Student: The target is [ribosomal protein bS18]-alanine N-acetyltransferase: MLKRLTEADLAAVLAIDTATNPHPWTAAQWLDSLNHHQCDGLWLQDALIGFSVCMVTLDEAELLLIAIAPQWQRQHWASQLLTALKAQLLHNGIVVLFLEVRESNQAARALYVKHDFTPSGRRKGYYPTSEGREDALLYTLHLEDKA

The starting design is a 92-residue minibinder: MLERLRERFGEESDITPEVFRFRFRRALYIAYEAFREEGIEPTAENIYRYIEEHHDDDPTARELYDLYEEAGDLAEEFDEFIEEFFEEVEAR

Structure prediction before any mutation:
């Protein structure tokens, strides 16, 4: 299940990030996030199989990064991670979750729509590409519960 | 603030009011933390100064600059939103 990541997990998160992210974060960036952001690991016993990073601002959050290690991909772990993350954020008083994604990233967009994220904006030309620039699509998930 | 954003950014807009509010609060929070580190009082006036001095060389100042431009006439109400937000942060 989800467990908070700490500096002790740096090597494991770097390994996954390097294997999955076209633009991996540096060790320094990861240390900064581990100390200042909500970084959660998805664990199978002692093995870190995935993670999420959220920046929390009062009762709002942004999903900055989500990843599943290559050997665990295509087994629905990204959905399970996202489900667990949503429940945890709601339990902690977070009422809304935002994210930004490349327009071309169809797999991620499908995952987010499946999890009730809805389109909420567009930043034209936000991401560079080899041929020019690409829009960022903005998605919002309301985490409201009638507690 | 959210009601005024809903008036400004209708359903056909590229940006929803909720995303605008989030971007604004996120940028203000980052600026707040930087101000605290530097001993700068977190006020609307100092946010204006920060934007004016740094929108060309600081991504957070640039984001705030863009938000002011996107808001049009609603930007005239930003002083109150900024002060209310900083009070909310201080209360935590």
């Amino acid at each position: 299940m989800l467990k908070r990541l700490t500096e002790a997990d740096l090597a494991a998160v770097l390994a996954i990030d390097t294997a999955t992210n076209p633009h991996p974060w540096t060790a320094a960036q990861w240390l900064d996030s581990l100390n200042h952001h909500q970084c959660d690991g998805l664990w199978l016993q002692d093995a870190l199989i995935g993670f999420s990073v959220c920046m929390v601002t009062l009762d709002e959050a942004e999903l900055l990064l989500i990843a599943i290690a290559p050997q665990w991909q295509r087994q629905h772990w990204a959905s399970q991670l996202l489900t667990a993350l949503k429940a945890q954020l709601l339990h902690n008083g977070i009422v809304v979750l935002f994210l930004e994604v490349r327009e071309s990233n169809q797999a991620a967009r499908a995952l987010y729509v499946k999890h009730d994220f809805t389109p909420s904006g567009r930043r034209k030309g936000y991401y560079p590409t080899s041929e020019g620039r690409e829009d960022a699509l903005l998605y919002t998930l309301h985490l409201e519960d009638k507690a | 603030m959210l009601e005024r954003l809903r008036e400004r950014f209708g359903e056909e807009s590229d940006i929803t009011p909720e995303v605008f509010r989030f971007r604004f609060r996120r940028a203000l929070y980052i600026a707040y933390e930087a101000f605290r580190e530097e001993g700068i009082e977190p006020t609307a006036e100092n946010i204006y100064r920060y934007i004016e001095e740094h929108h060309d060389d600081d991504p957070t100042a640039r984001e705030l600059y863009d938000l002011y431009e996107e808001a049009g006439d609603l930007a005239e109400e930003f002083d109150e939103f900024i002060e209310e937000f900083f009070e909310e942060v201080e209360a935590r």

Where do they meet?

Tutor: Mostly along the target's strands. The site includes nonpolar Met55, Leu58 and Phe98, acidic Glu60 and Glu62, and a stretch from Ser120 to Lys124 that ends in basic residues. The binder lays helix 2 across it, flanked by the preceding loop and helix 5. Every structure here is predicted, and every verdict on binding is computed from those structures rather than measured.

Student: What does Glu33Arg do in the binder's helix 2?

Tutor: It is predicted to be neutral. Glu33 has no steady partner on the target, and arginine only grazes target His36. Binder Ile15 also loses its contact with target Gly121. The starting sequence remains the working design.

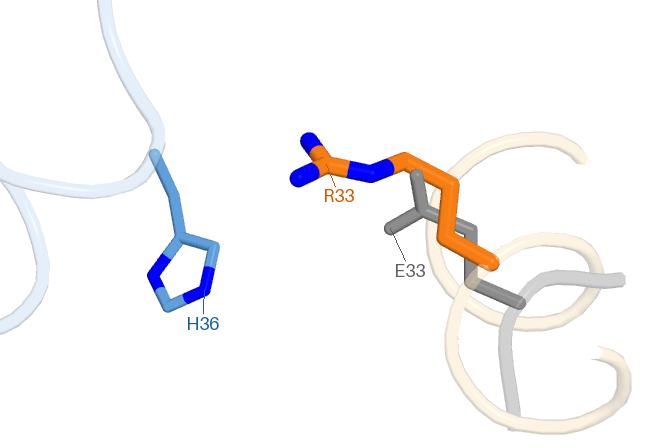
Glu33Arg beside target His36, with the old side chain gray, the new one orange and target residues blue. Only one of the repeated predictions is pictured each time, with dashes for its possible hydrogen bonds; the text goes by what most predictions agree on, which may be fewer bonds.

Student: And Ala34Leu, next door?

Tutor: Predicted affinity is about the same, so alanine stays. Neither residue makes a lasting contact with the target, so the extra nonpolar surface presumably has nothing there to cover. The Ile15 contact drops out here too.

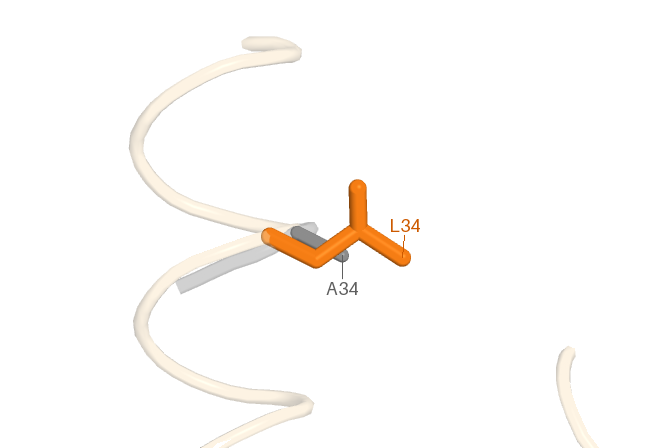
Ala34Leu, with no target residue near enough to be drawn.

Student: What about Arg26Lys, in the middle of that helix?

Tutor: It is predicted to bind better and becomes the working design. Arg26 rests against target Met55 and Glu62 and forms a salt bridge with Glu62, but it also sits near the positive target Arg123. Lysine keeps the salt bridge and the Met55 contact without that close approach of like charges. Less repulsion may explain the gain, which comes although Ile15 again leaves Gly121.

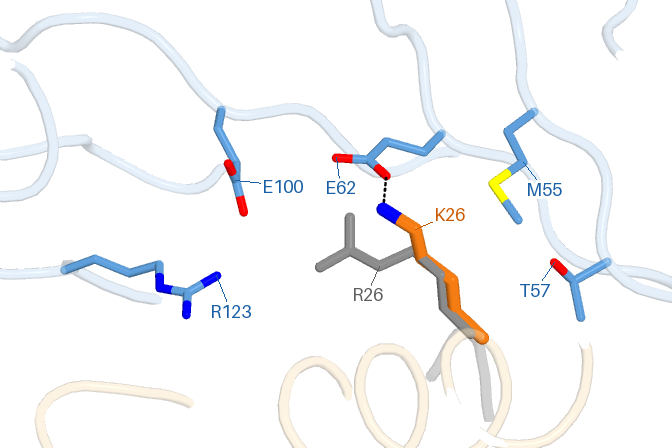
Arg26Lys among target Met55, Thr57, Glu62, Glu100 and Arg123.

Student: How does Phe22Glu fare, one turn earlier?

Tutor: Predicted affinity decreases sharply, and the replacement is dropped. The phenylalanine ring lies against target Glu60, Ala61, Glu62 and Phe98. With glutamate, the binder cannot be placed reliably, so there are no new contacts to read. A likely cause is the negative charge introduced beside two target carboxylates.

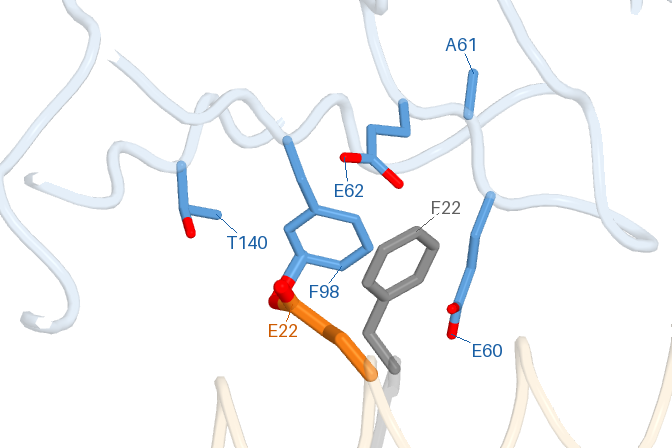
Phe22Glu with target Glu60, Ala61, Glu62, Phe98 and Thr140.

Student: What happens with Tyr29Glu, also in helix 2?

Tutor: This one is predicted to be harmless, but brings no gain and is not kept. Tyrosine leans on target Thr57. Glutamate touches both Thr57 and Met55, and binder Phe85 also reaches Thr57. The aromatic ring seems dispensable here.

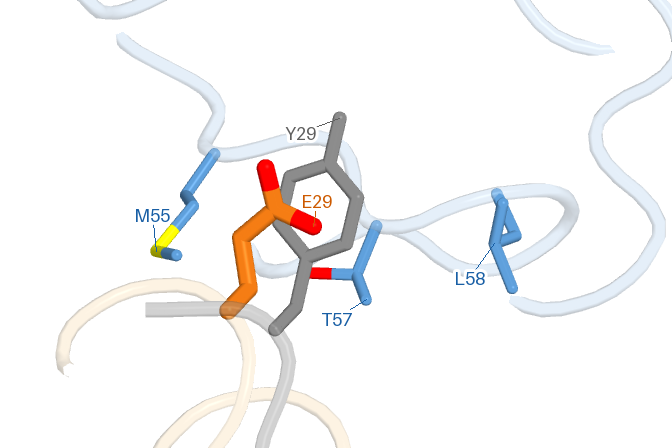
Tyr29Glu near target Met55, Thr57 and Leu58.

Student: And Arg25Glu, on the same helix?

Tutor: It is computed to be unfavorable, so arginine stays. Arg25 forms a salt bridge with target Glu60, and the replacement puts a negative charge beside that same carboxylate. Turning attraction into repulsion plausibly accounts for the loss.

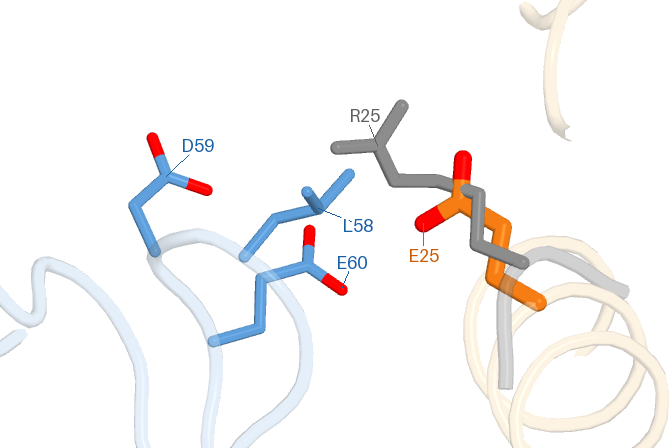
Arg25Glu beside target Leu58, Asp59 and Glu60.

Student: What does Arg21Tyr do, a turn before that?

Tutor: The variant is predicted to bind worse and is set aside. Arg21 also pairs with target Glu60, whereas the uncharged tyrosine hardly reaches it. Backbone hydrogen bonds disappear as well, between binder Asp14 and target Arg122 and between binder Thr16 and target Ser120. The salt bridge may therefore help seat the neighboring loop.

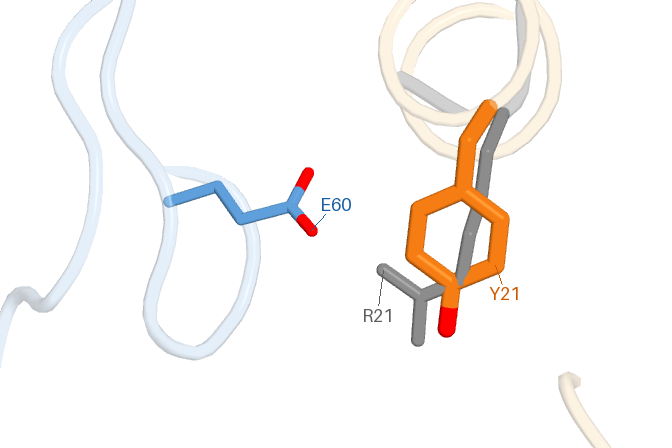
Arg21Tyr next to target Glu60.

Student: What about Asp14Thr, in that loop?

Tutor: It is predicted to be neutral, and the working design is unchanged. Besides its backbone bond to target Arg122, Asp14 has a salt bridge with target Lys124. Threonine gives up both and only brushes Gly121 and Arg122. The contacts don't explain why this costs so little.

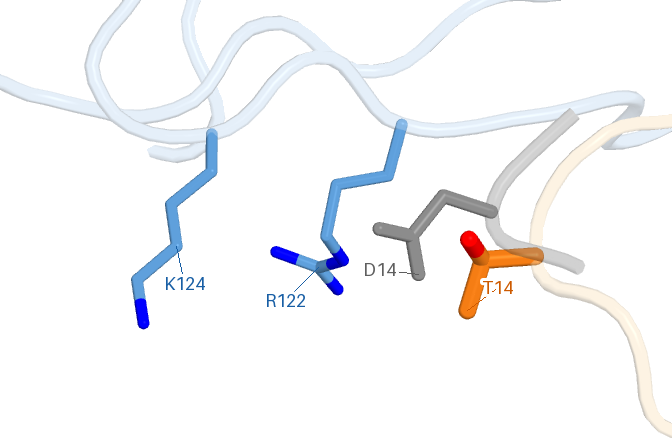
Asp14Thr with target Arg122 and Lys124.

Student: Over in helix 5, how does Glu88Phe turn out?

Tutor: That replacement is predicted to be deleterious, so glutamate is retained. Both side chains sit against Leu58 in a target loop. A ring might seem a natural partner for leucine, but it gains no new partner, and the contacts offer no clear reason for the decline.

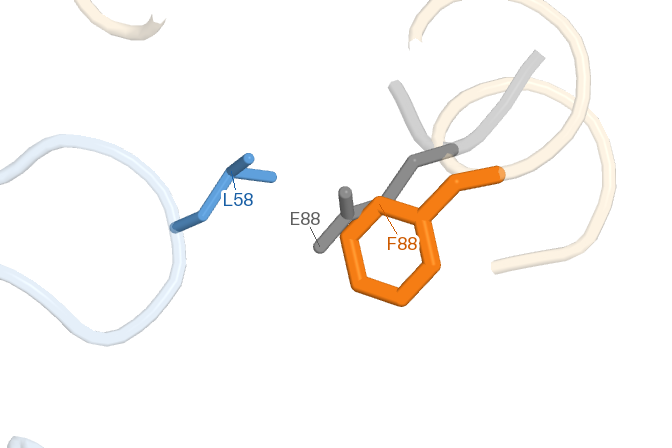
Glu88Phe beside target Leu58.

Student: Back in helix 2, what comes of Arg23Trp?

Tutor: Predicted affinity hardly moves, and arginine stays. Binder Arg23 lies close to the like-charged target Arg123. Tryptophan removes that charge and settles against Arg123 and Leu138. These contacts look more comfortable, yet they bring no computed advantage.

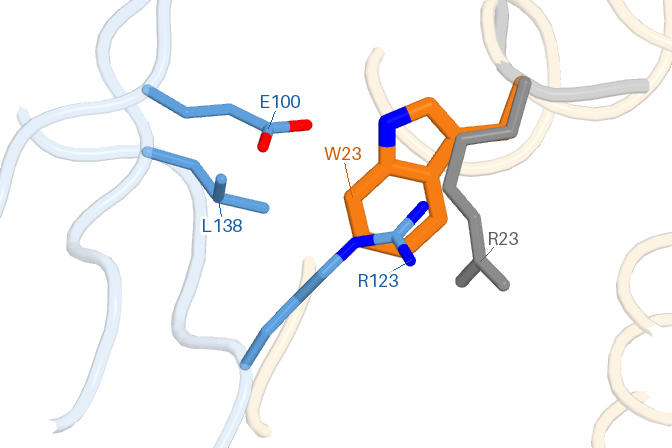
Arg23Trp with target Glu100, Arg123 and Leu138.

Student: And Asp14Glu in the loop?

Tutor: It is predicted to be harmless, without being helpful, and is not adopted. The charge is preserved, but the longer side chain loses the salt bridge to target Lys124, and the backbone bond to Arg122 goes too. Only glancing contacts with Ser120, Gly121 and Arg122 remain. Together with the threonine trial, this suggests that little depends on Asp14's particular interactions.

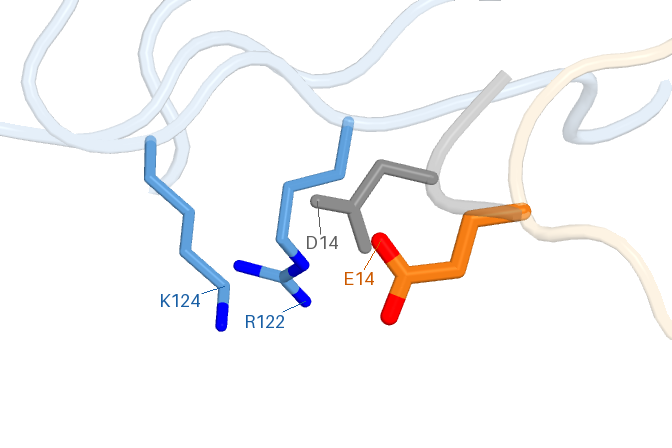
Asp14Glu near target Arg122 and Lys124.

Student: What does Arg23Gln give in helix 2?

Tutor: The change is predicted to be neutral, leaving the working design as it is. Glutamine trades the like-charge encounter with target Arg123 for a hydrogen bond to target Glu100, and binder Ile15 regains target Gly121. Since neither uncharged replacement helps, repulsion at position 23 is probably a minor burden.

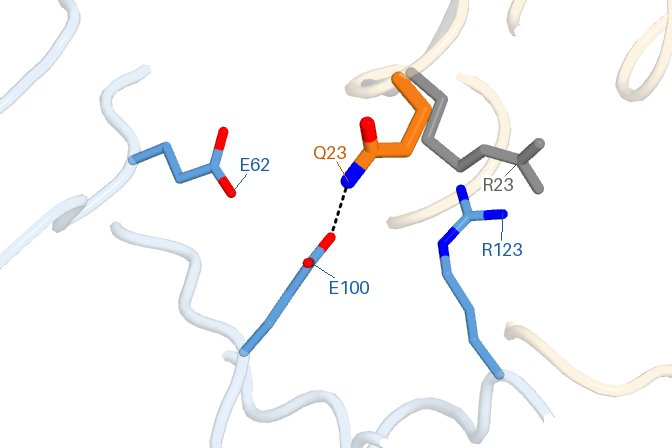
Arg23Gln among target Glu62, Glu100 and Arg123.

Student: How about Val19Ala, early in helix 2?

Tutor: Predicted affinity increases, and Ala19 joins Lys26 in the working design. Valine touches target Phe98, Ser120 and Leu138, while alanine touches only Ser120. Lost contacts alone cannot explain a gain. Perhaps the smaller side chain lets the helix settle more easily against the strands, and alanine also generally suits a helix better than branched valine does.

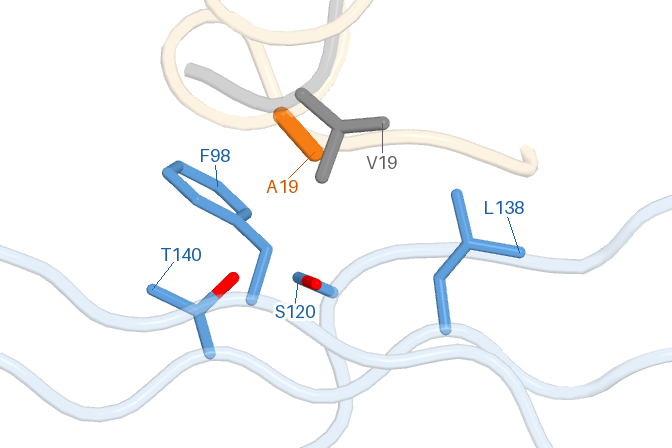
Val19Ala with target Phe98, Ser120, Leu138 and Thr140.

Student: What happens with Phe22Gly, a turn further on?

Tutor: It is predicted to be beneficial and is carried forward. The ring's packing against target Glu60, Ala61, Glu62 and Phe98 gives way to faint contact with Glu60 and Phe98. Elsewhere, binder Arg23 now rests against target Arg123, and binder Phe85 against target Thr57. Removing bulk may let the binder fit more closely. It also suggests that glutamate's trouble at this position comes from its charge rather than from losing the ring.

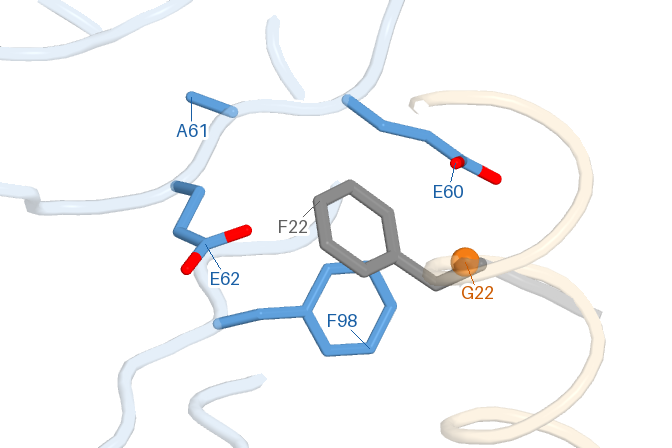
Phe22Gly beside target Glu60, Ala61, Glu62 and Phe98.

Student: And Lys26Gly, in the middle of the helix?

Tutor: This is computed to be strongly unfavorable, so lysine stays. Lys26 lies against target Met55 and Glu62 and pairs with the charge of Glu62. Glycine has no side chain for either job, and no dependable binding arrangement emerges. Another glycine so near Gly22 may also loosen the helix.

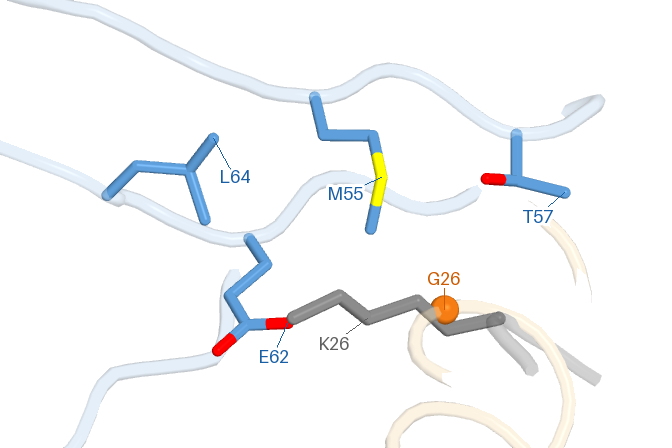
Lys26Gly with target Met55, Thr57, Glu62 and Leu64.

Student: What about Lys26Pro at the same spot?

Tutor: It is predicted to bind far worse and is discarded. The binder's position on the target again becomes uncertain. Proline cannot supply lysine's salt bridge to target Glu62 or its long reach along Met55, and it tends to break helices. As with glycine, lost contacts and a disturbed helix cannot be told apart.

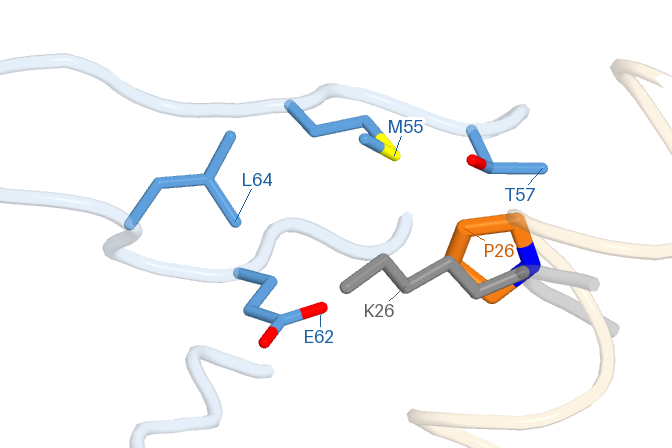
Lys26Pro among target Met55, Thr57, Glu62 and Leu64.

Student: Which design comes out best overall?

Tutor: The one carrying Val19Ala, Phe22Gly and Arg26Lys. It is predicted to bind far better than the starting design, and its interface is modelled with confidence. Its sequence is: MLERLRERFGEESDITPEAFRGRFRKALYIAYEAFREEGIEPTAENIYRYIEEHHDDDPTARELYDLYEEAGDLAEEFDEFIEEFFEEVEAR

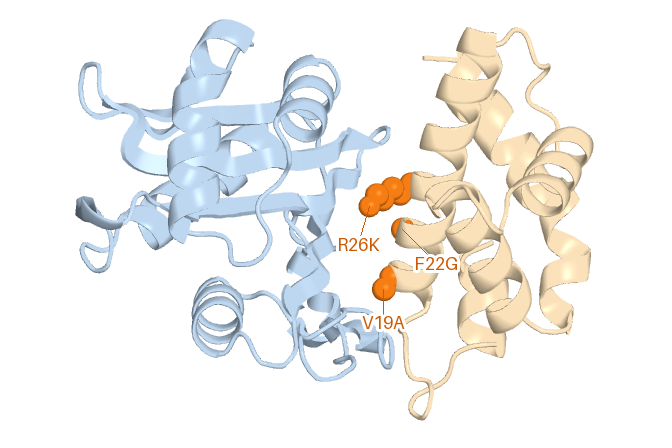
The whole final complex, with the target pale blue, the binder pale orange and side chains that differ from the start as orange spheres.

Student: So what does this target want from a binder?

Tutor: The predictions favor a helix that offers positive side chains to the target's acidic patch: Arg21 and Arg25 for Glu60, and Lys26 for Glu62, where lysine does better than arginine. They also favor small residues facing the strands near target Phe98, namely alanine at binder position 19 and, with that in place, glycine at 22.

Around this center, binder Thr16 hydrogen-bonds to target Ser120, Ile30 covers target Met55, Glu63 pairs with target Arg123, and helix 5 gathers around target Leu58, though most of those binder residues are untested. Positions 14, 23, 29, 33 and 34 tolerate the replacements tried without gaining from them. The predictions argue against negative charge at 22 or 25, tyrosine at 21, phenylalanine at 88, and glycine or proline at 26.